# Side-chain edits in a minibinder against a DUF433 domain-containing protein

A tyrosine, set in a helical surface among glycine, alanine, leucine and tryptophan, marked the site on the target, a DUF433 domain-containing protein. All structures and binding effects below were computed rather than measured, and however reasonable they seem, they remain predictions.

Target sequence: MKIQVKHPYITVKQGICGGRPVVKGTRIPVWAIIGYYKKLNYPIEEILKQLPELSPAQIYDAFSFYYDHQKEIEEEIELNSDEGHWKKQPLRDEN

Starting binder sequence: SDEELIEAVVNIMARMGFSPKEARKLLRKAVKKGPLTVEKVAEVAAELRGGKKPSKLAKLAKKRFGQPPKSLKALLFNIIIFLKEYFLQ

The two are predicted to dock like this:
């Protein structure tokens, strides 16, 4: 039996999310999936509810890809969420 | 308040190249009809950019982001994700 894949559910395609890693067959980028977990503190089952088109296999493959490319994905999370900027402008949960 | 939320979303949209003045105008109109949602922001973005059907994008946003967000932070994060996916190349 031969099994050779590293991240079978993740791809990079020009013209989708600026060529950033996404779940195959979707426009959902790895950085967004990881951002739910790391920035919003969603547990995995909440991420599945938020992104119901994704399977657990796809979600866990996105996490595997993240741990192989942490610096790159963390930079994308910071850049795309603009957390440093909108955190410096007072936003409140009760707003 | 609605005005604070509108300004946060206007800031997000301005960074993505939308006119702040026009975004603010349409977002104020949208909040008169109910709470601001990713669906409503998608409609506003589609109207401002042209070439994309507001109802189609609103349907996509509702399918993914139709559940109430856990917090204001989550709502803003979802808006950023959607706008980045469909309005930034």
């Amino acid at each position: 039996m031969k099994i050779q894949v590293k991240h079978p559910y993740i791809t990079v395609k020009q013209g989708i999310c600026g060529g950033r890693p996404v779940v195959k067959g979707t426009r959902i980028p790895v950085w967004a999936i990881i951002g739910y977990y790391k920035k919003l503190n969603y547990p995995i089952e909440e991420i599945l509810k938020q992104l119901p088109e994704l399977s657990p296999a796809q979600i866990y493959d996105a996490f595997s890809f993240y741990y192989d490319h942490q610096k790159e994905i963390e930079e994308e999370i910071e850049l795309n969420s603009d957390e440093g900027h909108w955190k410096k402008q007072p936003l409140r949960d009760e707003n | 308040s609605d005005e604070e939320l509108i300004e946060a979303v206007v800031n997000i949209m301005a960074r993505m190249g939308f006119s702040p003045k026009e975004a603010r105008k349409l977002l104020r109109k949208a909040v008169k009809k109910g709470p601001l949602t990713v669906e409503k922001v998608a409609e506003v973005a589609a109207e401002l950019r042209g070439g994309k059907k507001p109802s189609k994008l609103a349907k996509l946003a509702k399918k993914r982001f139709g559940q109430p967000p856990k917090s204001l932070k989550a709502l803003l994060f979802n808006i950023i994700i959607f706008l980045k996916e469909y309005f930034l190349q």

The binder's helix 5 lay across that tyrosine, target Tyr36, contacting it through Phe77, Asn78 and Ile81. The preceding binder loop reached target Glu46 and Gln50. Every edit below refers to the binder.

1. The edit p.Asn11Ser shortened a helix 1 residue that had no steady target contact. Predicted affinity was about level with that of the starting design, which was kept. The serine hydrogen-bonded to the backbone of target Trp86, without evident benefit.

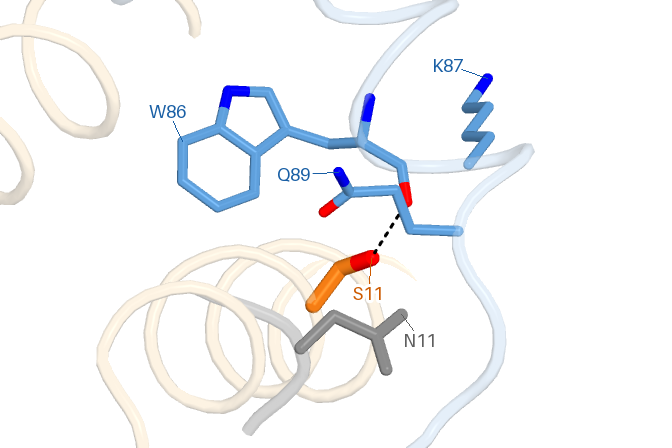
The p.Asn11Ser edit near target Trp86, Lys87 and Gln89, with the old side chain gray, the new one orange and target residues blue. The close-ups each come from a single predicted structure, whose polar contacts are dashed; only those that persist from model to model count as bonds in the text.

2. The edit p.Leu88Asn replaced a loop leucine near the C-terminus that had no stable hold on the target. Under this edit, the modelled interface became stronger, and it was carried forward. The asparagine only grazed target Cys17 and Arg20. Elsewhere, binder Phe65 moved from target Gln50 to Leu51, and binder Gly66 and Gln67 took over from Arg64 in hydrogen-bonding to Gln50, so the gain may have been indirect.

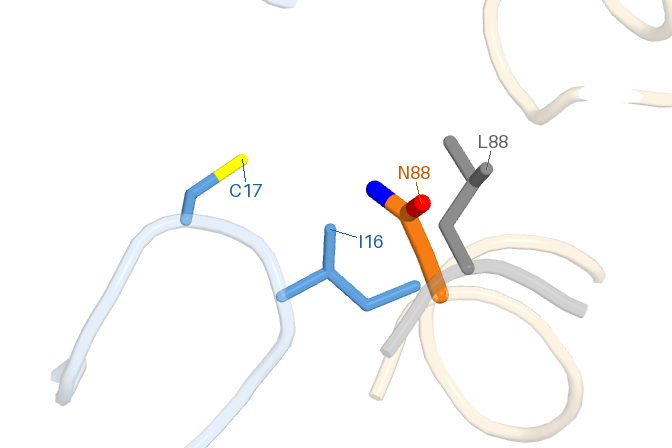
The p.Leu88Asn edit beside target Ile16 and Cys17.

3. In p.Asn78Ile, a branched hydrocarbon replaced the helix 5 amide that hydrogen-bonded to target Tyr36. All told, the variant was predicted to bind more weakly than the best design so far. Isoleucine packed against Tyr36 but could not hydrogen-bond through its side chain, which probably left the tyrosine hydroxyl without a partner.

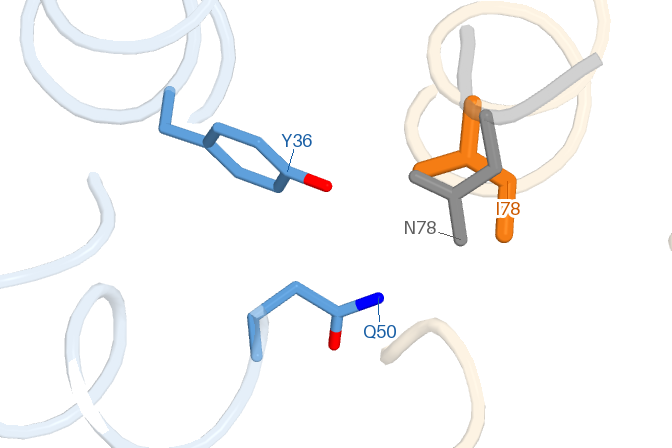
The p.Asn78Ile edit with target Tyr36 and Gln50.

4. The edit p.Gln67Met altered a loop residue that rested against target Lys49 and made a backbone hydrogen bond with Gln50. The variant differed little from the best design so far in predicted binding and was set aside. Methionine kept the Lys49 contact without the hydrogen bond, suggesting that this bond was dispensable.

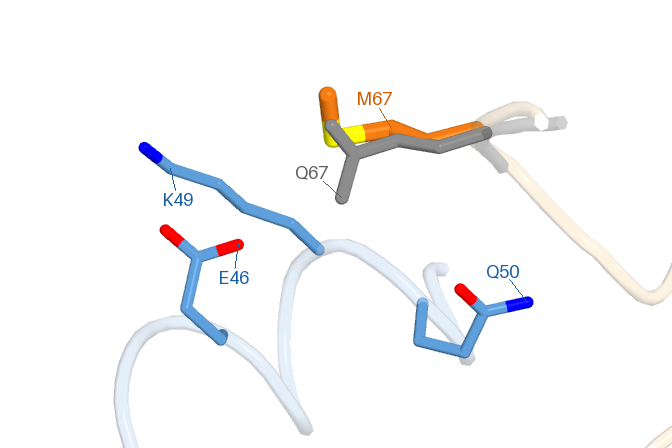
The p.Gln67Met edit near target Glu46, Lys49 and Gln50.

5. The edit p.Lys84Pro changed a helix 5 lysine that both packed against and hydrogen-bonded to target Asn80. Computed affinity diminished relative to the best design so far. Proline made no lasting contact, and binder Ile81 lost target Trp31. Lacking a backbone NH, proline may also have distorted the helix.

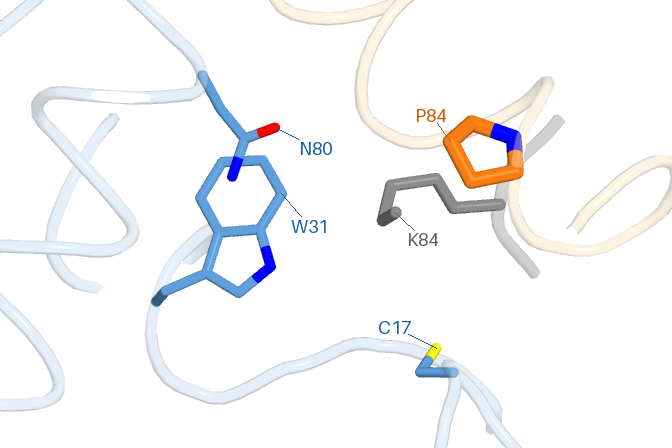
The p.Lys84Pro edit with target Cys17, Trp31 and Asn80.

6. In p.Phe65Leu, a smaller aliphatic group replaced the loop ring lying against target Leu51. Under this edit, the predicted interface weakened. Leucine only brushed target Tyr36, Gln50 and Leu51, the binder shifted, and its Lys73 and Phe77 lost target Trp86. The ring's bulk probably helped to seat the binder.

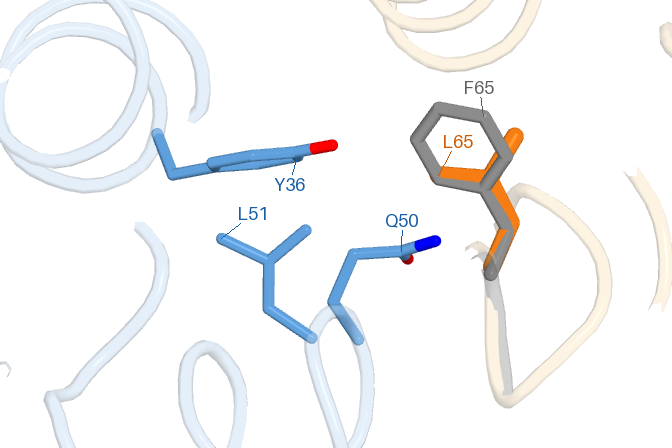
The p.Phe65Leu edit among target Tyr36, Gln50 and Leu51.

7. The edit p.Ala8Ile enlarged a helix 1 residue that touched target Gln89. Overall, the variant bound more weakly in the model. Ile8 and binder Ile12 reached target Trp86, but the binder moved and its loop residues 65–67 lost contacts with target Gln50 and Leu51. The added bulk appeared to gain one patch at the expense of another.

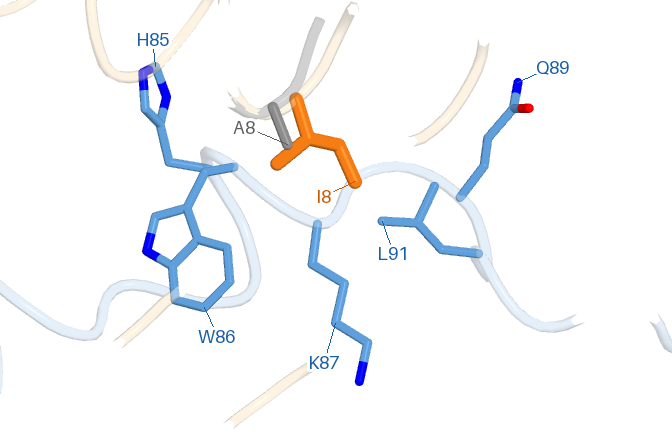
The p.Ala8Ile edit near target His85, Trp86, Lys87, Gln89 and Leu91.

8. The edit p.Asn78Leu exchanged the hydrogen-bonding partner of target Tyr36 for a nonpolar residue of similar shape. This variant was a far weaker predicted binder than the best design so far. Leucine packed against Tyr36, while binder Phe77 lost target Ala32. Leucine suits helices well, so the lost hydrogen bond was the likeliest cause shared with trial 3.

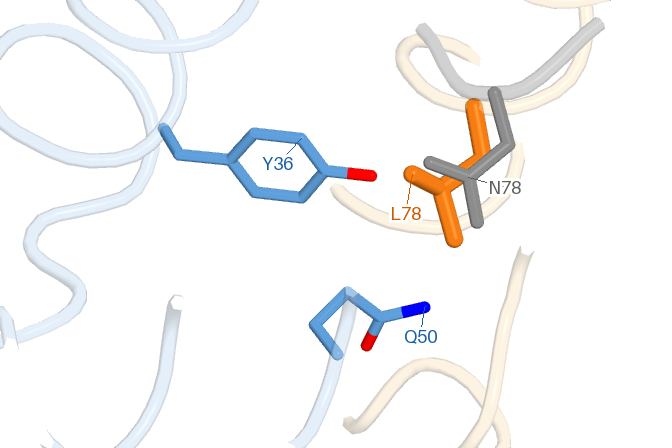
The p.Asn78Leu edit with target Tyr36 and Gln50.

9. The edit p.Glu85Ile removed the charge from a helix 5 residue that lay against target Arg27 and made a backbone hydrogen bond with it. Predicted affinity was essentially retained, and the glutamate stayed. Isoleucine preserved both interactions and also touched target Ile28 and Pro29, which may have made up for the missing charge.

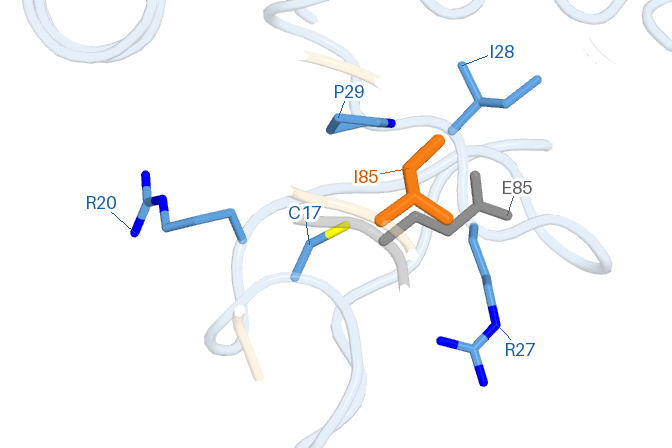
The p.Glu85Ile edit near target Cys17, Arg20, Arg27, Ile28 and Pro29.

10. In p.Leu72Asn, an amide replaced a helix 5 leucine that contacted target Asp93. Under this edit, the computed interface grew stronger, and the variant became the best design so far. Asparagine had no steady target contact. Removing a hydrocarbon from beside a carboxylate may have helped, but no new interaction explained the gain.

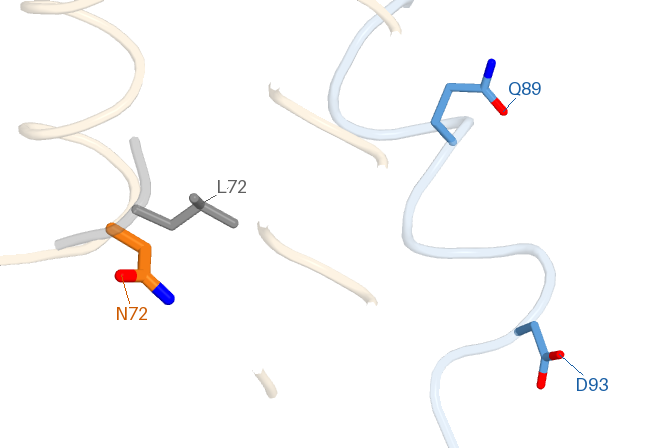
The p.Leu72Asn edit near target Gln89 and Asp93.

11. The edit p.Glu85Phe replaced the glutamate, which by then also formed a salt bridge with target Arg27. All told, the variant was predicted to bind far more weakly. The ring kept the backbone hydrogen bond and met target Cys17, Pro29 and Trp31, while binder Arg64 lost target Ile28. Since isoleucine had been tolerated, ring size probably mattered beyond the loss of charge.

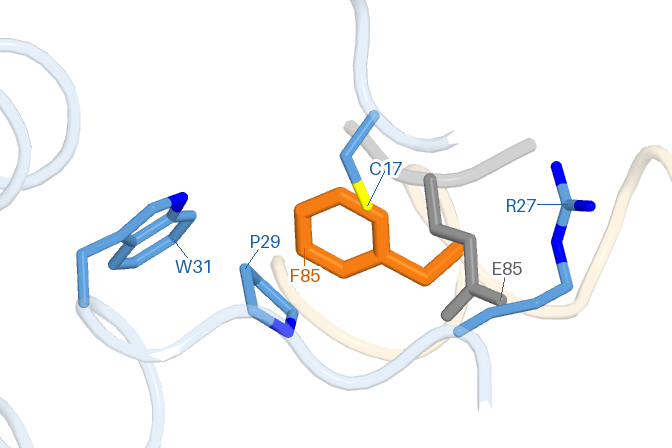
The p.Glu85Phe edit among target Cys17, Arg27, Pro29 and Trp31.

12. The edit p.Ala74Met lengthened a helix 5 residue in only slight contact with target Leu40 and Tyr42. The variant was a weaker binder in the model than the best design so far. Methionine packed against target Tyr36, Leu40, Tyr42 and Gln50, but binder Lys73 lost its hydrogen bond to the target Lys39 backbone, and binder Leu76 lost target Trp86. The longer chain may have wedged the helix outward.

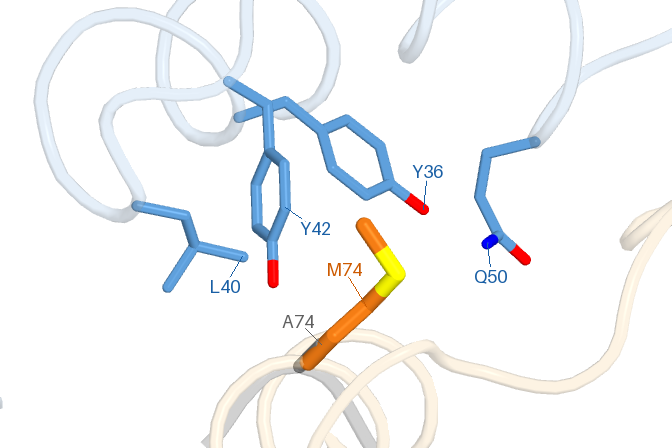
The p.Ala74Met edit among target Tyr36, Leu40, Tyr42 and Gln50.

13. The edit p.Glu85Lys reversed the charge of the residue paired with target Arg27. Predicted affinity fell steeply. Lysine lost every interaction with Arg27, including the backbone hydrogen bond, and merely skimmed target Thr26. Repulsion between the positive side chains was the likely reason.

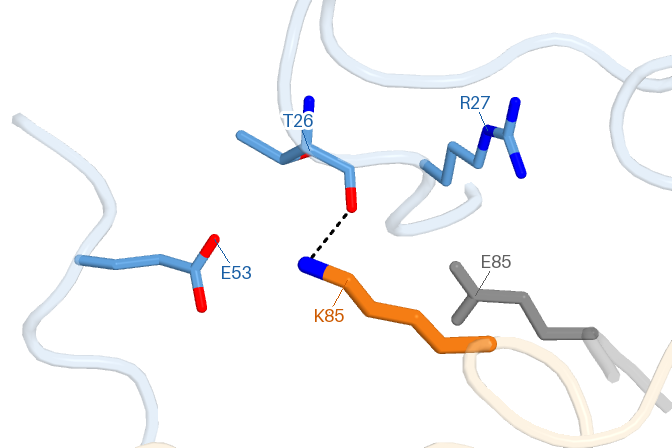
The p.Glu85Lys edit near target Thr26, Arg27 and Glu53.

14. The edit p.Tyr86Phe removed the hydroxyl from a helix 5 residue that lightly touched target Arg27. Under this edit, the modelled interface was neither clearly stronger nor weaker, and tyrosine was kept. Phenylalanine made no steady contact, suggesting that the hydroxyl had contributed little.

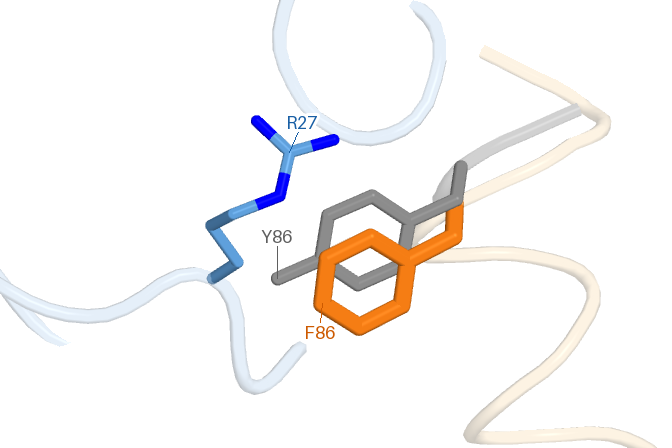
The p.Tyr86Phe edit beside target Arg27.

15. The edit p.Arg64Met neutralized a helix 4 residue that packed against target Ile28 and formed a salt bridge with Glu53. On balance, the variant was predicted to bind more strongly, and it was carried forward. Methionine made only glancing contact with target Arg27, Gln50, Leu51 and Pro52. Binder Lys70 gained target Tyr42, and binder Glu85 gained target Pro29 while losing its Arg27 salt bridge. An uncharged chain may have better suited this partly nonpolar spot near an arginine, although the contacts did not settle the cause.

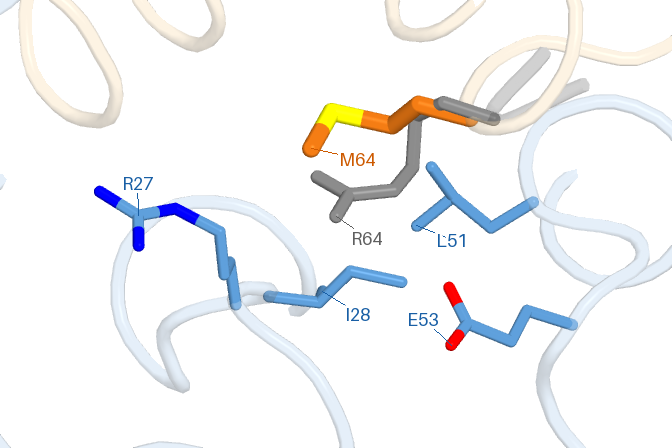
The p.Arg64Met edit with target Arg27, Ile28, Leu51 and Glu53.

16. The edit p.Gln67Lys added a charge to the loop residue that packed against target Lys49 and made backbone hydrogen bonds with Lys49 and Gln50. The variant was much like the best design so far in predicted binding and was not adopted. Lysine kept those contacts and formed a salt bridge with target Glu46, but repulsion from nearby Lys49 may have offset it.

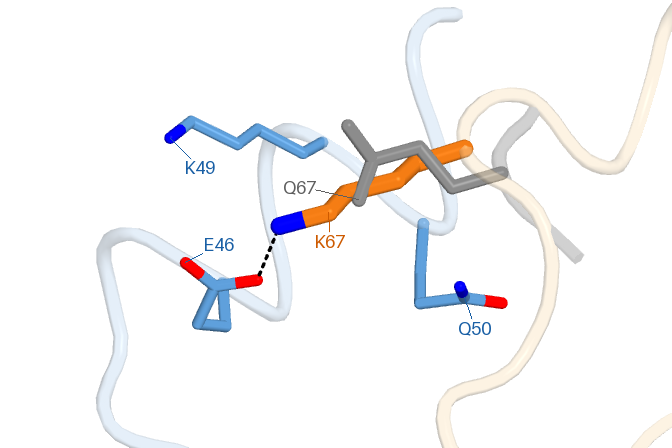
The p.Gln67Lys edit near target Glu46, Lys49 and Gln50.

17. The edit p.Asn11Ser was tried again, with the helix 1 asparagine now grazing target His85 and Lys87. Computed affinity was roughly unchanged, and asparagine remained. Serine held no steady contact, and binder Lys70 lost target Tyr42. As in trial 1, the choice between these residues seemed to matter little.

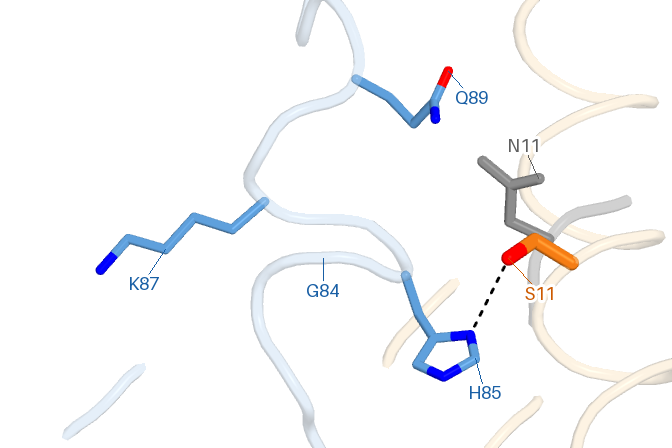
The p.Asn11Ser edit near target Gly84, His85, Lys87 and Gln89.

The best design overall carried p.Arg64Met + p.Leu72Asn + p.Leu88Asn. It was predicted to bind far better than the starting design, with a confidently modelled interface.

Final binder sequence: SDEELIEAVVNIMARMGFSPKEARKLLRKAVKKGPLTVEKVAEVAAELRGGKKPSKLAKLAKKMFGQPPKSNKALLFNIIIFLKEYFNQ

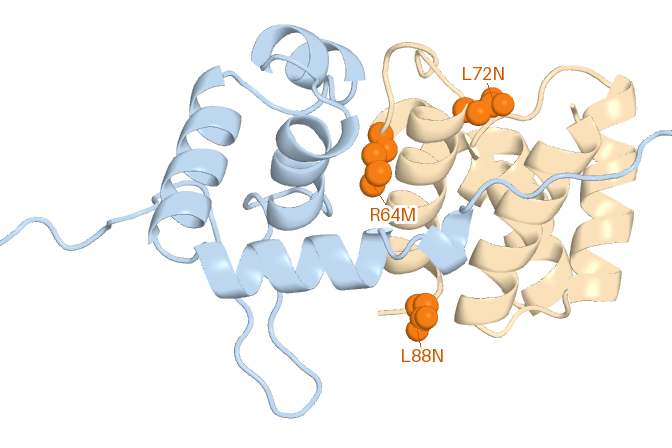
The whole final complex, with the target pale blue, the binder pale orange and the side chains that differ from the start as orange spheres.

The predictions favored a binder anchored by helix 5. Its hydrophobic Phe77 and Ile81 covered target Trp31, Ala32 and Tyr36, while Lys73, Leu76 and Ile80 met target Trp86, although none of these binder residues was varied. Around that core, the models preferred a hydrogen-bonding Asn78 facing target Tyr36, a small Ala74, and Lys84 reaching target Asn80. Binder position 85, near target Arg20 and Arg27, accepted glutamate or isoleucine. In the binder loop, the Phe65 ring against target Leu51 was favored, accompanied by backbone hydrogen bonds to target Lys49 and Gln50 and a salt bridge from binder Lys70 to target Glu46.

At the margins, the predictions favored methionine at binder position 64 and asparagine at 72 and 88, none of which gripped the target directly. They argued against added bulk at 8 or 74, a smaller side chain at 65, hydrophobic replacements at 78, proline at 84, and an aromatic ring or positive charge at 85. Extra packing tended not to help when it displaced existing interactions.